# Talking Through a Nanobody Interface, One Mutation at a Time

The target was a Zn-ribbon domain-containing OB-fold protein from Nitrospirota; the OB-fold is a small, widespread β-barrel.

Target sequence: MARKKKEPRPDVVPFEIPDRIEMNYRYSYGGISPFFRAIKEEANLLGSRCARCKKTYLPPRINCSQCYRPTKWVPLGNEGTVITCTTVYYATSRFFSKTPFVCAYIRVDGADTLLLQNIILDDVTQARPGIRVRALFRPERKGEMADFYFVPV

The site combined a strand running R134 to F137, the neighboring loop residues R138 to R141, and a second strand around Y149 to P152. A43, N78 and I120 lay at its edges. It therefore offered greasy surface beside several positive charges, with a negative one at E140.

The binder was a nanobody, numbered sequentially along the chain. In the starting model, CDR1 and CDR2 covered the R134 end and Y149, while CDR3 ran alongside F137.

Starting binder: EVQLVESGGGLVQPGGSLRLSCAASGFTFSRSEMAWFRQAPGKEREGVSGITIIAGETYYADSVKGRFTISSDNAKNTVYLQMNSLRPEDTAVYYCARTKNLGVLTIDPKTYDYWGKGTLVTVSS

The predicted pose of the binder on its target:
């Protein structure tokens, strides 16, 4: 009894359909919205402090990580010290500066935690732990981390 | 010690162009935030455009967006203002200004502490 051979399907030849998907979203930062509002509206770094543990968070936390009590908002200055850094030579995101740039963990004065942010230097080879930096806020701000960066003082 | 010297002003017809220069000395140019201001007779000094020298970030007053371009040349310690499509209402003395430390770019003259003597731009038929 001969098995019936299936006829081969015609080759499927792909064709390209140009298309574009564009979406708009509205969203909220929730309980840390005051931090981003301070960036957008006041060009200011707003931390949060646990009075019980005497620890100041930047980026802010709604609750203390040690005692879990609610924190209170505290304005901070815009100067700090680089704790660790690296130079980025390739970037694919629109939210980063052109390459090369320095990405760093910065301790802003008055904070007990570190803030991850870009540093713009005229000479990237001078980026090292211990350099003093200051925040510069872009003139048109959307309420996001890309609204500011650090430069040497 | 700090010196800001503007040049490039003059008389130009409406629709014309001028390029202003601000030569800077006596400070670390690359770590400065600088701006152009203007003052027409009988009016308050108003911000025109600003730049962070180290980052090249710029801003413009709404009245000049699309017509004026601020730039800098770090090798020459010079800030430029390219003014195109000039209008009679652009007539003013143009001032270059610098701040020591700026946490934000602004058009508020109170945040600037060193000023040039100005250069006159007249836009008239």
């Amino acid at each position: 009894m001969a098995r019936k051979k299936k006829e081969p399907r015609p080759d499927v030849v792909p064709f390209e359909i140009p298309d574009r998907i564009e979406m708009n979203y509205r969203y909220s930062y929730g309980g840390i919205s005051p931090f981003f509002r301070a960036i957008k509206e006041e060009a200011n770094l707003l931390g949060s402090r646990c009075a019980r543990c005497k620890k100041t968070y930047l980026p802010p936390r709604i609750n203390c990580s040690q005692c879990y009590r609610p924190t209170k908002w505290v304005p901070l200055g815009n100067e700090g010290t680089v704790i660790t850094c690296t130079t980025v030579y390739y970037a694919t995101s629109r939210f980063f500066s052109k390459t090369p740039f320095v990405c760093a963990y910065i301790r802003v004065d008055g904070a007990d935690t570190l803030l991850l942010q870009n540093i713009i230097l005229d000479d990237v080879t001078q980026a090292r732990p211990g350099i003093r930096v200051r925040a510069l806020f872009r003139p048109e701000r959307k309420g996001e981390m890309a609204d500011f960066y650090f430069v040497p003082v | 010690e700090v010196q800001l010297v503007e040049s490039g002003g003059g008389l130009v017809q409406p629709g014309g162009s001028l390029r202003l220069s601000c030569a800077a000395s006596g400070f670390t140019f690359s770590r400065s935030e600088m701006a152009w201001f203007r003052q027409a007779p009988g009016k308050e000094r108003e911000g025109v455009s600003g730049i962070t020298i180290i980052a090249g970030e710029t801003y413009y007053a709404d009245s000049v967006k699309g017509r004026f371009t601020i730039s800098s040349d770090n090798a020459k310690n010079t800030v430029y203002l390219q003014m195109n499509s000039l209008r009679p209402e652009d007539t003013a003395v143009y001032y270059c200004a610098r701040t020591k430390n700026l946490g934000v770019l602004t058009i508020d003259p109170k945040t600037y502490d060193y000023w040039g003597k100005g250069t006159l731009v007249t836009v008239s038929s």

Everything here, structures and outcomes alike, comes from computation, and no experiment has checked any of it. The starting design was the first incumbent.

## Round 1: G103D

G103, in CDR3, shared a backbone-to-backbone hydrogen bond with the target's F137. The mutation gave it an acidic side chain.

It was G103D that was being evaluated, and the resulting binder was predicted to be as tight a binder of the target as the incumbent, which stayed. D103 kept the backbone bond. Elsewhere, R31 lost its backbone bond to R134 and E33 its packing on L136. The contacts alone don't explain why those losses cost nothing.

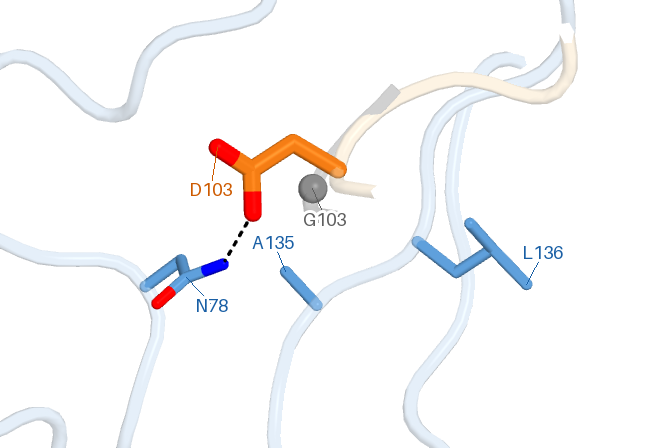
Close-up of G103D, with the old side chain gray, the new one orange, and the target's N78, A135 and L136 blue. Here and below, any dashes link polar atoms that lie close in one sampled model; the description keeps to bonds found in a majority of the models.

## Round 2: T52A

T52, in CDR2, packed on the target's L136 and hydrogen-bonded to its Y149. Alanine is smaller and cannot make that side-chain bond.

The predicted verdict on T52A was improved binding, and it became the incumbent. A52 itself made only glancing contact with L136 and Y149. Nearby, the binder's E57 gained a hydrogen bond to Y149, and L105 gained a backbone pairing with F137. Perhaps the smaller residue let its neighbors settle better.

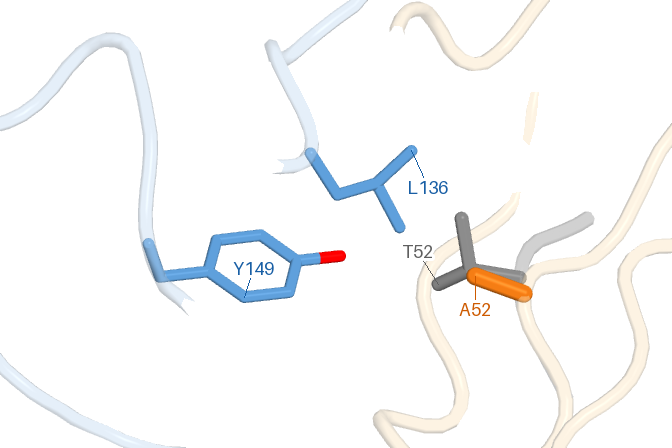
Close-up of T52A, with the target's L136 and Y149.

## Round 3: G103I

Back to G103 and its backbone bond with F137, this time with a bulky, greasy replacement.

For binding to the target, G103I was predicted to be inconsequential, and the incumbent stayed. I103 kept the backbone bond and added packing on F137. But R31 lost its hydrogen bonds to R134 and V153, gaining a salt bridge with D122 instead. Gains and losses may simply have offset each other.

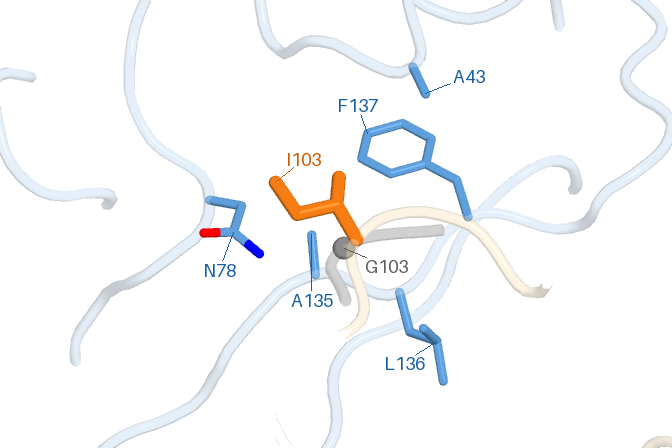
Close-up of G103I, with the target's A43, N78, A135, L136 and F137.

## Round 4: E33I/L102D

Two mutations came together. E33, in CDR1, made a salt bridge with the target's R134 and packed on L136. L102, in CDR3, only grazed R134. The pair removed an acid from one loop and placed one in another.

Predicted binding to the target after E33I/L102D: improved, tentatively. The double mutant became the incumbent. I33 had no steady target contact, while D102 formed a salt bridge, a backbone hydrogen bond and packing, all with R134. An acid facing that arginine suits its charge, though the pair cannot show which mutation mattered more.

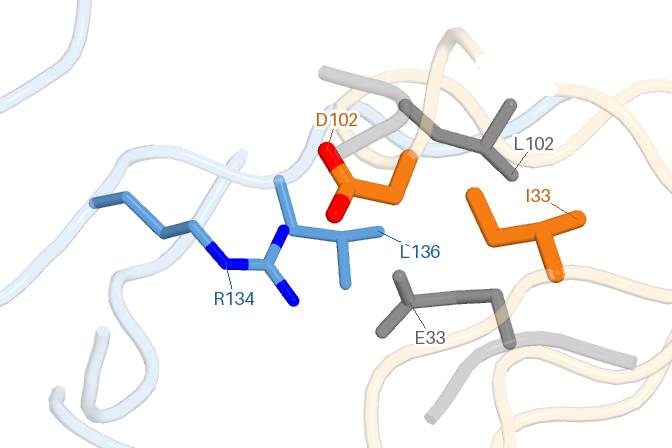
Close-up of L102D and E33I, with the target's R134 and L136.

## Round 5: A55Y/Y59W

Both sites were in CDR2. A55 packed on the target's I120 and Y149; Y59 packed on P139 and E140 and hydrogen-bonded to E140. Both replacements were large and aromatic.

It was A55Y/Y59W that was being evaluated, and the resulting binder was predicted to be a far looser binder of the target than the incumbent, which stayed. Neither new side chain could be placed reliably in the model, so there are no contacts to interpret. Crowding at 55 is one possibility, but the blame can't be divided.

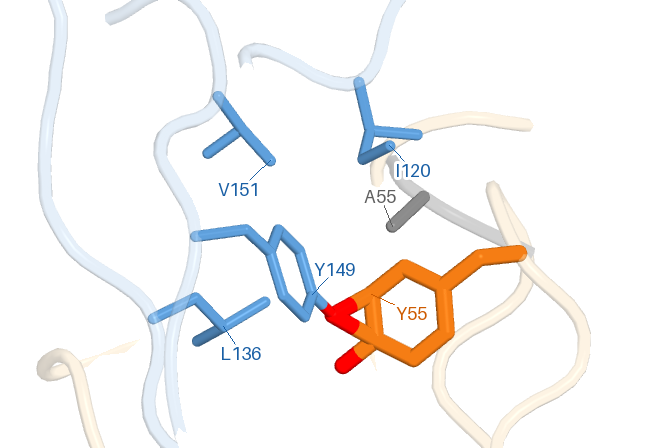
Close-up of A55Y, with the target's I120, L136, Y149 and V151.

## Round 6: D102W/V104Y

D102 held the target's R134 by charge and backbone. V104, two residues along CDR3, packed on A43 and F137. Both became large aromatics.

The predicted verdict on D102W/V104Y was severely reduced binding, and the incumbent stayed. Y104 still packed on A43 and F137, but W102 found no steady contact. Tryptophan has no negative charge to offer R134, which may account for part of the loss.

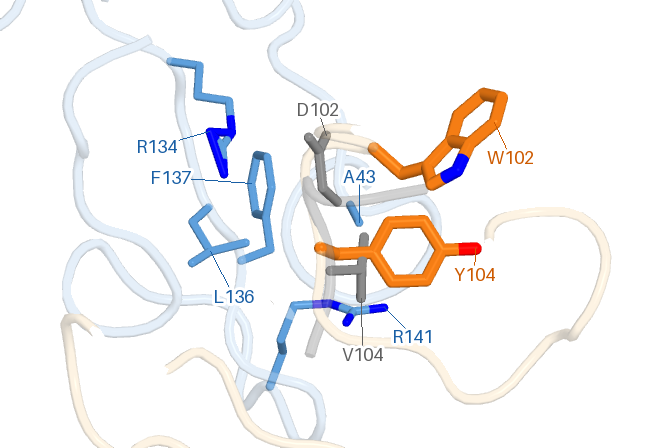
Close-up of V104Y and D102W, with the target's A43, R134, L136, F137 and R141.

## Round 7: G103I/L105I

G103I returned, now with a partner. L105, in CDR3, paired with F137 through its backbone and packed on the target's P139. Isoleucine is just as greasy but differently branched.

For binding to the target, G103I/L105I was predicted to be very harmful, and the incumbent stayed. Both backbone bonds to F137 survived, and I103 packed on F137, but I105 lost P139. Since G103I alone had been neutral in an earlier background, the change of shape at 105 is the likelier culprit, though not a proven one.

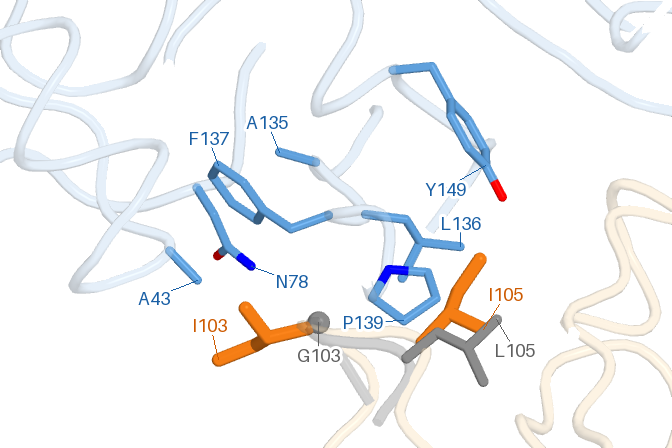
Close-up of G103I and L105I, with the target's A43, N78, A135, L136, F137, P139 and Y149.

## Round 8: E57D/T111D

E57, in CDR2, made a salt bridge with the target's R138, and packed on and hydrogen-bonded to Y149. T111, in CDR3, had no steady target contact.

Predicted binding to the target after E57D/T111D: greatly reduced, tentatively. The incumbent stayed. D57 kept the salt bridge and the hydrogen bond but lost its packing on Y149, as its shorter side chain might suggest. D111 still touched nothing steadily. These contacts hardly explain so large a drop.

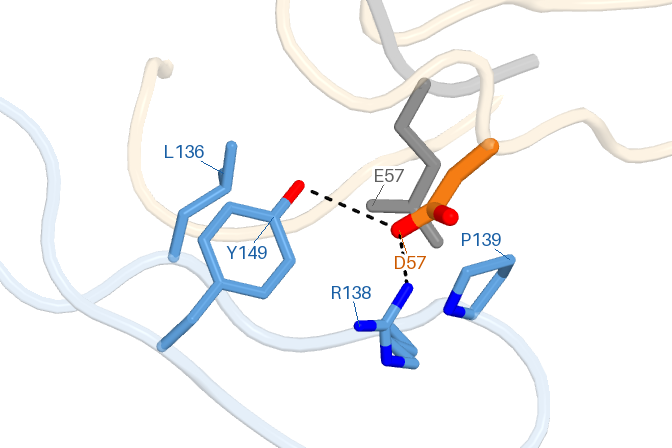
Close-up of E57D, with the target's L136, R138, P139 and Y149.

## Round 9: Y59N/V104R

Y59 covered the target's P139 and E140, with a hydrogen bond to E140; V104 packed on A43 and F137. One mutation removed an aromatic ring, and the other put a positive charge in a greasy spot.

It was Y59N/V104R that was being evaluated, and the resulting binder was predicted to be a far looser binder of the target than the incumbent, which stayed. N59 kept only P139. R104 reached the backbone of E42 and packed on A43, but gave up F137. A charged side chain probably fits poorly against that greasy surface.

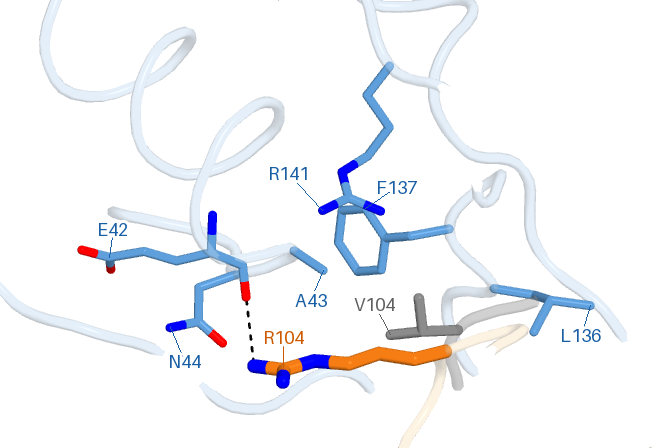
Close-up of V104R, with the target's E42, A43, N44, L136, F137 and R141.

## Round 10: Y59N

Next came Y59N alone, with the same tyrosine contacts to P139 and E140 at stake.

The predicted verdict on Y59N was severely reduced binding, and the incumbent stayed. N59 again packed on P139 but lost E140, and V104 lost its packing on F137. So this mutation was costly even without V104R, plausibly because asparagine lacks tyrosine's broad ring.

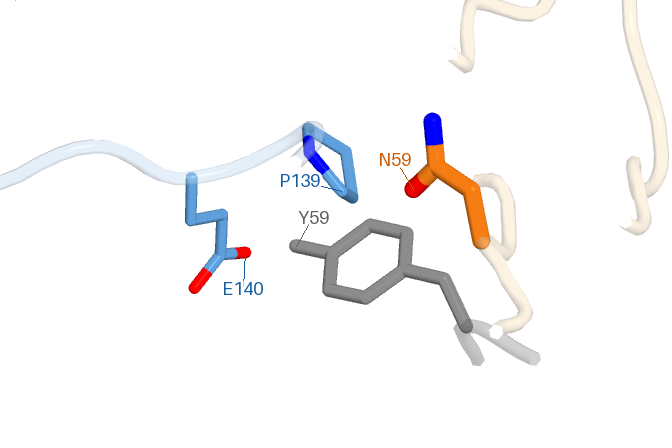
Close-up of Y59N, with the target's P139 and E140.

## Round 11: D102G/L105Y

D102 held the target's R134; L105 packed on P139 and paired with F137 through its backbone. One side chain was removed, and the other became a larger aromatic.

For binding to the target, D102G/L105Y was predicted to be very harmful, and the incumbent stayed. G102 only brushed its surroundings. Y105 packed on F137, R138 and P139, but the backbone pairing was gone. Losing the acid opposite R134 may have hurt, although the two effects remain tangled.

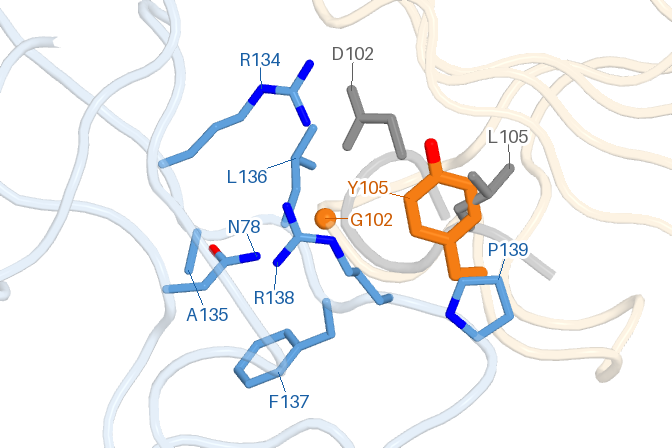
Close-up of L105Y and D102G, with the target's N78, R134, A135, L136, F137, R138 and P139.

## Round 12: Y59E/D102E

Y59 packed on the target's P139 and E140 and bonded to E140, while D102 held R134. Both became glutamate.

Predicted binding to the target after Y59E/D102E: greatly reduced, tentatively. The incumbent stayed. E59 kept P139 but lost E140, as expected when two negative charges meet. E102 merely skimmed R134 and L136, so keeping the charge did not keep the contact.

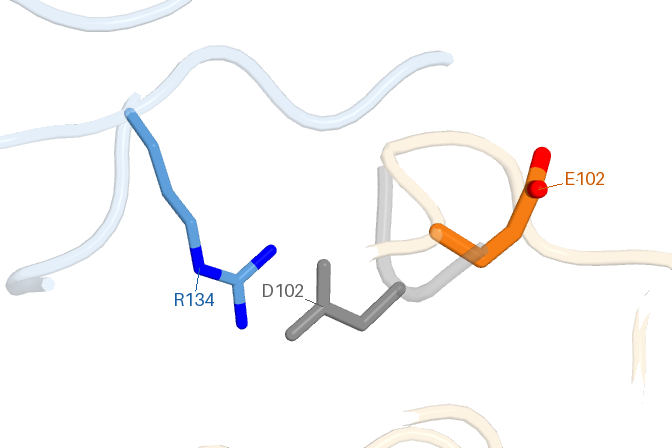
Close-up of D102E, with the target's R134.

## Round 13: G103T

Position 103 came up again, with its backbone bond to F137. Threonine is small, branched and polar.

It was G103T that was being evaluated, and the resulting binder was predicted to be as tight a binder of the target as the incumbent, which stayed. T103 kept the backbone bond, while V104 lost its packing on F137. The side chain at 103 added no contact of its own, which may be why little changed.

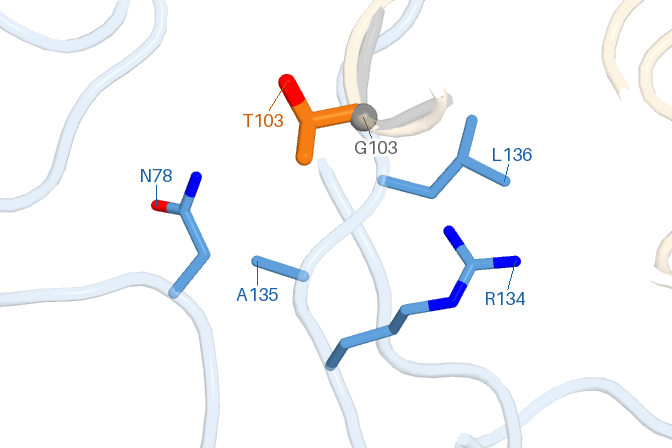
Close-up of G103T, with the target's N78, R134, A135 and L136.

## Round 14: T99N/G103D

T99, in CDR3, had no steady target contact; G103 had its backbone bond to F137. Here G103D was paired with a new neighbor in the same loop.

The predicted verdict on T99N/G103D was improved binding, and the pair became the incumbent. N99 still touched nothing steadily, and D103 kept the same backbone bond. The contacts don't explain the gain. G103D alone had been neutral in the starting background, so T99N or the combination may matter, perhaps through the loop itself.

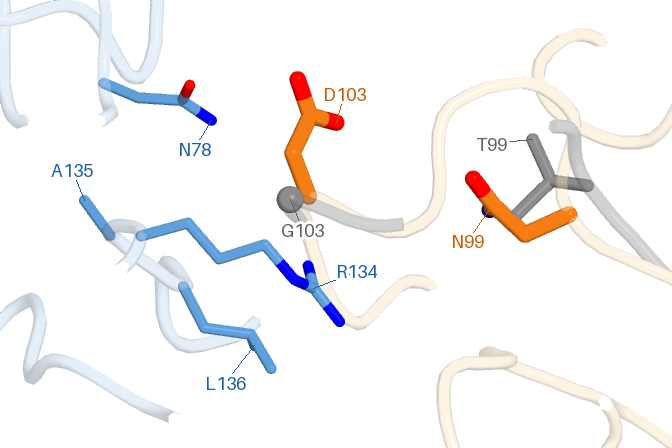
Close-up of G103D and T99N, with the target's N78, R134, A135 and L136.

## Round 15: D102L/D103G

In the new incumbent, D102 met the target's R134 through a backbone hydrogen bond, and D103 paired with F137. This double mutation removed both acids.

For binding to the target, D102L/D103G was predicted to be harmful, and the incumbent stayed. G103 kept its backbone bond, but L102 only grazed N78, losing R134. Losing negative charge near that arginine is a reasonable suspect.

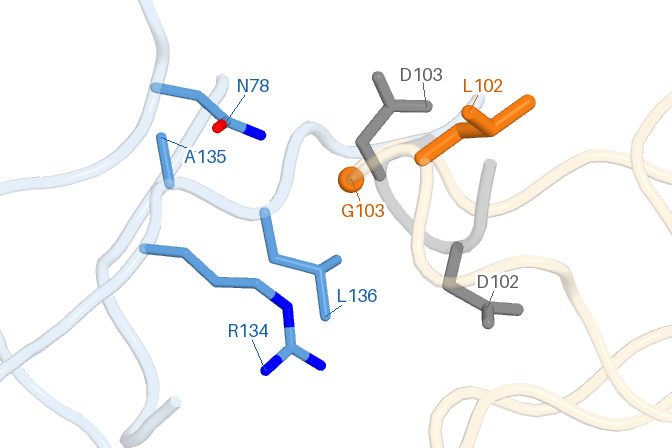
Close-up of D103G and D102L, with the target's N78, R134, A135 and L136.

## Round 16: V104D

V104 packed on the target's A43 and F137. Aspartate put a negative charge there, within reach of R141.

Predicted binding to the target after V104D: greatly reduced, tentatively. The incumbent stayed. D104 did form a salt bridge with R141, but lost both A43 and F137. The new charge pair apparently didn't repay the lost greasy contact.

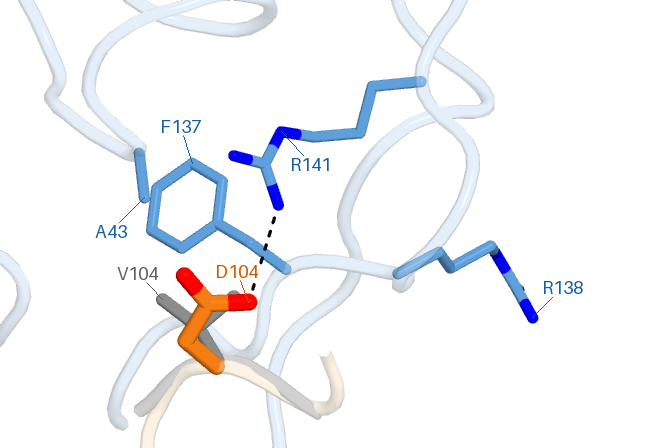
Close-up of V104D, with the target's A43, F137, R138 and R141.

## Round 17: V104N

The same valine, with the same A43 and F137 contacts, was then replaced by a polar but uncharged residue.

It was V104N that was being evaluated, and the resulting binder was predicted to be a looser binder of the target than the incumbent, which stayed. N104 kept A43 and hydrogen-bonded to R141, but lost F137. Again, polarity seemed a poor trade for greasy packing.

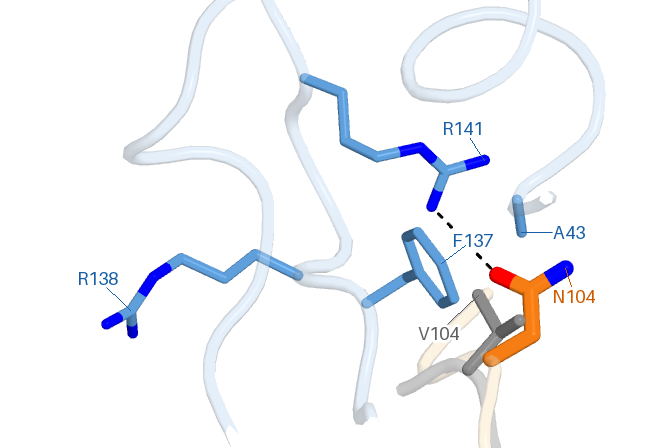
Close-up of V104N, with the target's A43, F137, R138 and R141.

## Round 18: L105S

L105 packed on the target's P139 and paired with F137 through its backbone. Serine is smaller and polar.

The predicted verdict on L105S was severely reduced binding, and the incumbent stayed. S105 kept both contacts in kind, but it has much less greasy surface to offer P139, which probably weakened the packing.

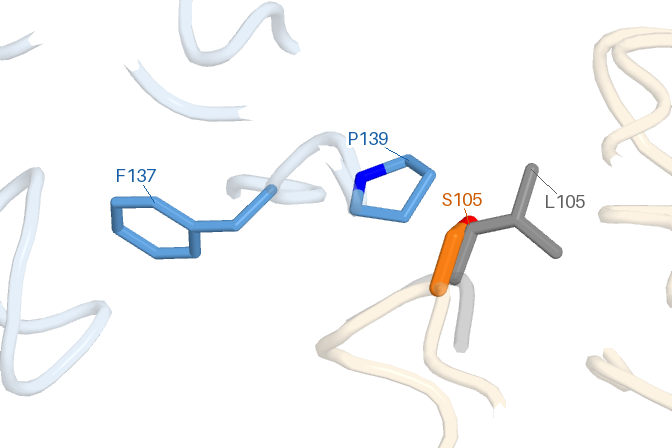
Close-up of L105S, with the target's F137 and P139.

## Where the Rounds Ended

The best design overall was the one from round 14, carrying E33I, T52A, T99N, L102D and G103D. It was predicted to bind far better than the starting design.

Final binder: EVQLVESGGGLVQPGGSLRLSCAASGFTFSRSIMAWFRQAPGKEREGVSGIAIIAGETYYADSVKGRFTISSDNAKNTVYLQMNSLRPEDTAVYYCARNKNDDVLTIDPKTYDYWGKGTLVTVSS

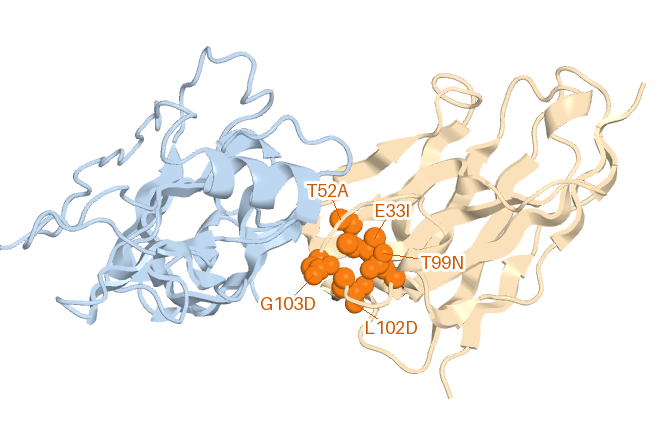
The whole final complex, target pale blue and binder pale orange, with the side chains that differ from the start as orange spheres.

## What This Target Wants from a Binder

The predictions favored a greasy CDR3 edge. Position 104 wanted valine, against A43 and F137: aspartate and asparagine each lost ground alone, and tyrosine and arginine did so in pairs. Position 105 wanted leucine, against P139. Serine failed alone, while isoleucine and tyrosine failed only in company.

In CDR2, position 59 wanted tyrosine, spanning P139 and E140. Asparagine failed alone; tryptophan and glutamate failed in pairs. Position 52 favored small alanine over threonine. Keeping alanine at 55 and glutamate at 57, facing R138 and Y149, looks prudent, though each was tested only alongside another change.

Near R134, aspartate at 102 looks favorable, but every test there was paired, and its salt bridge was absent from the final model. Glutamate was no safe substitute. Position 103 was tolerant: aspartate, isoleucine and threonine were each neutral alone, and all kept the backbone bond to F137. Aspartate there gained only alongside T99N.

What the predictions advise avoiding is polar or charged side chains at 104, even when they reach R141, and the loss of the tyrosine at 59. A new contact was no guarantee of a better binder when it cost a well-packed one.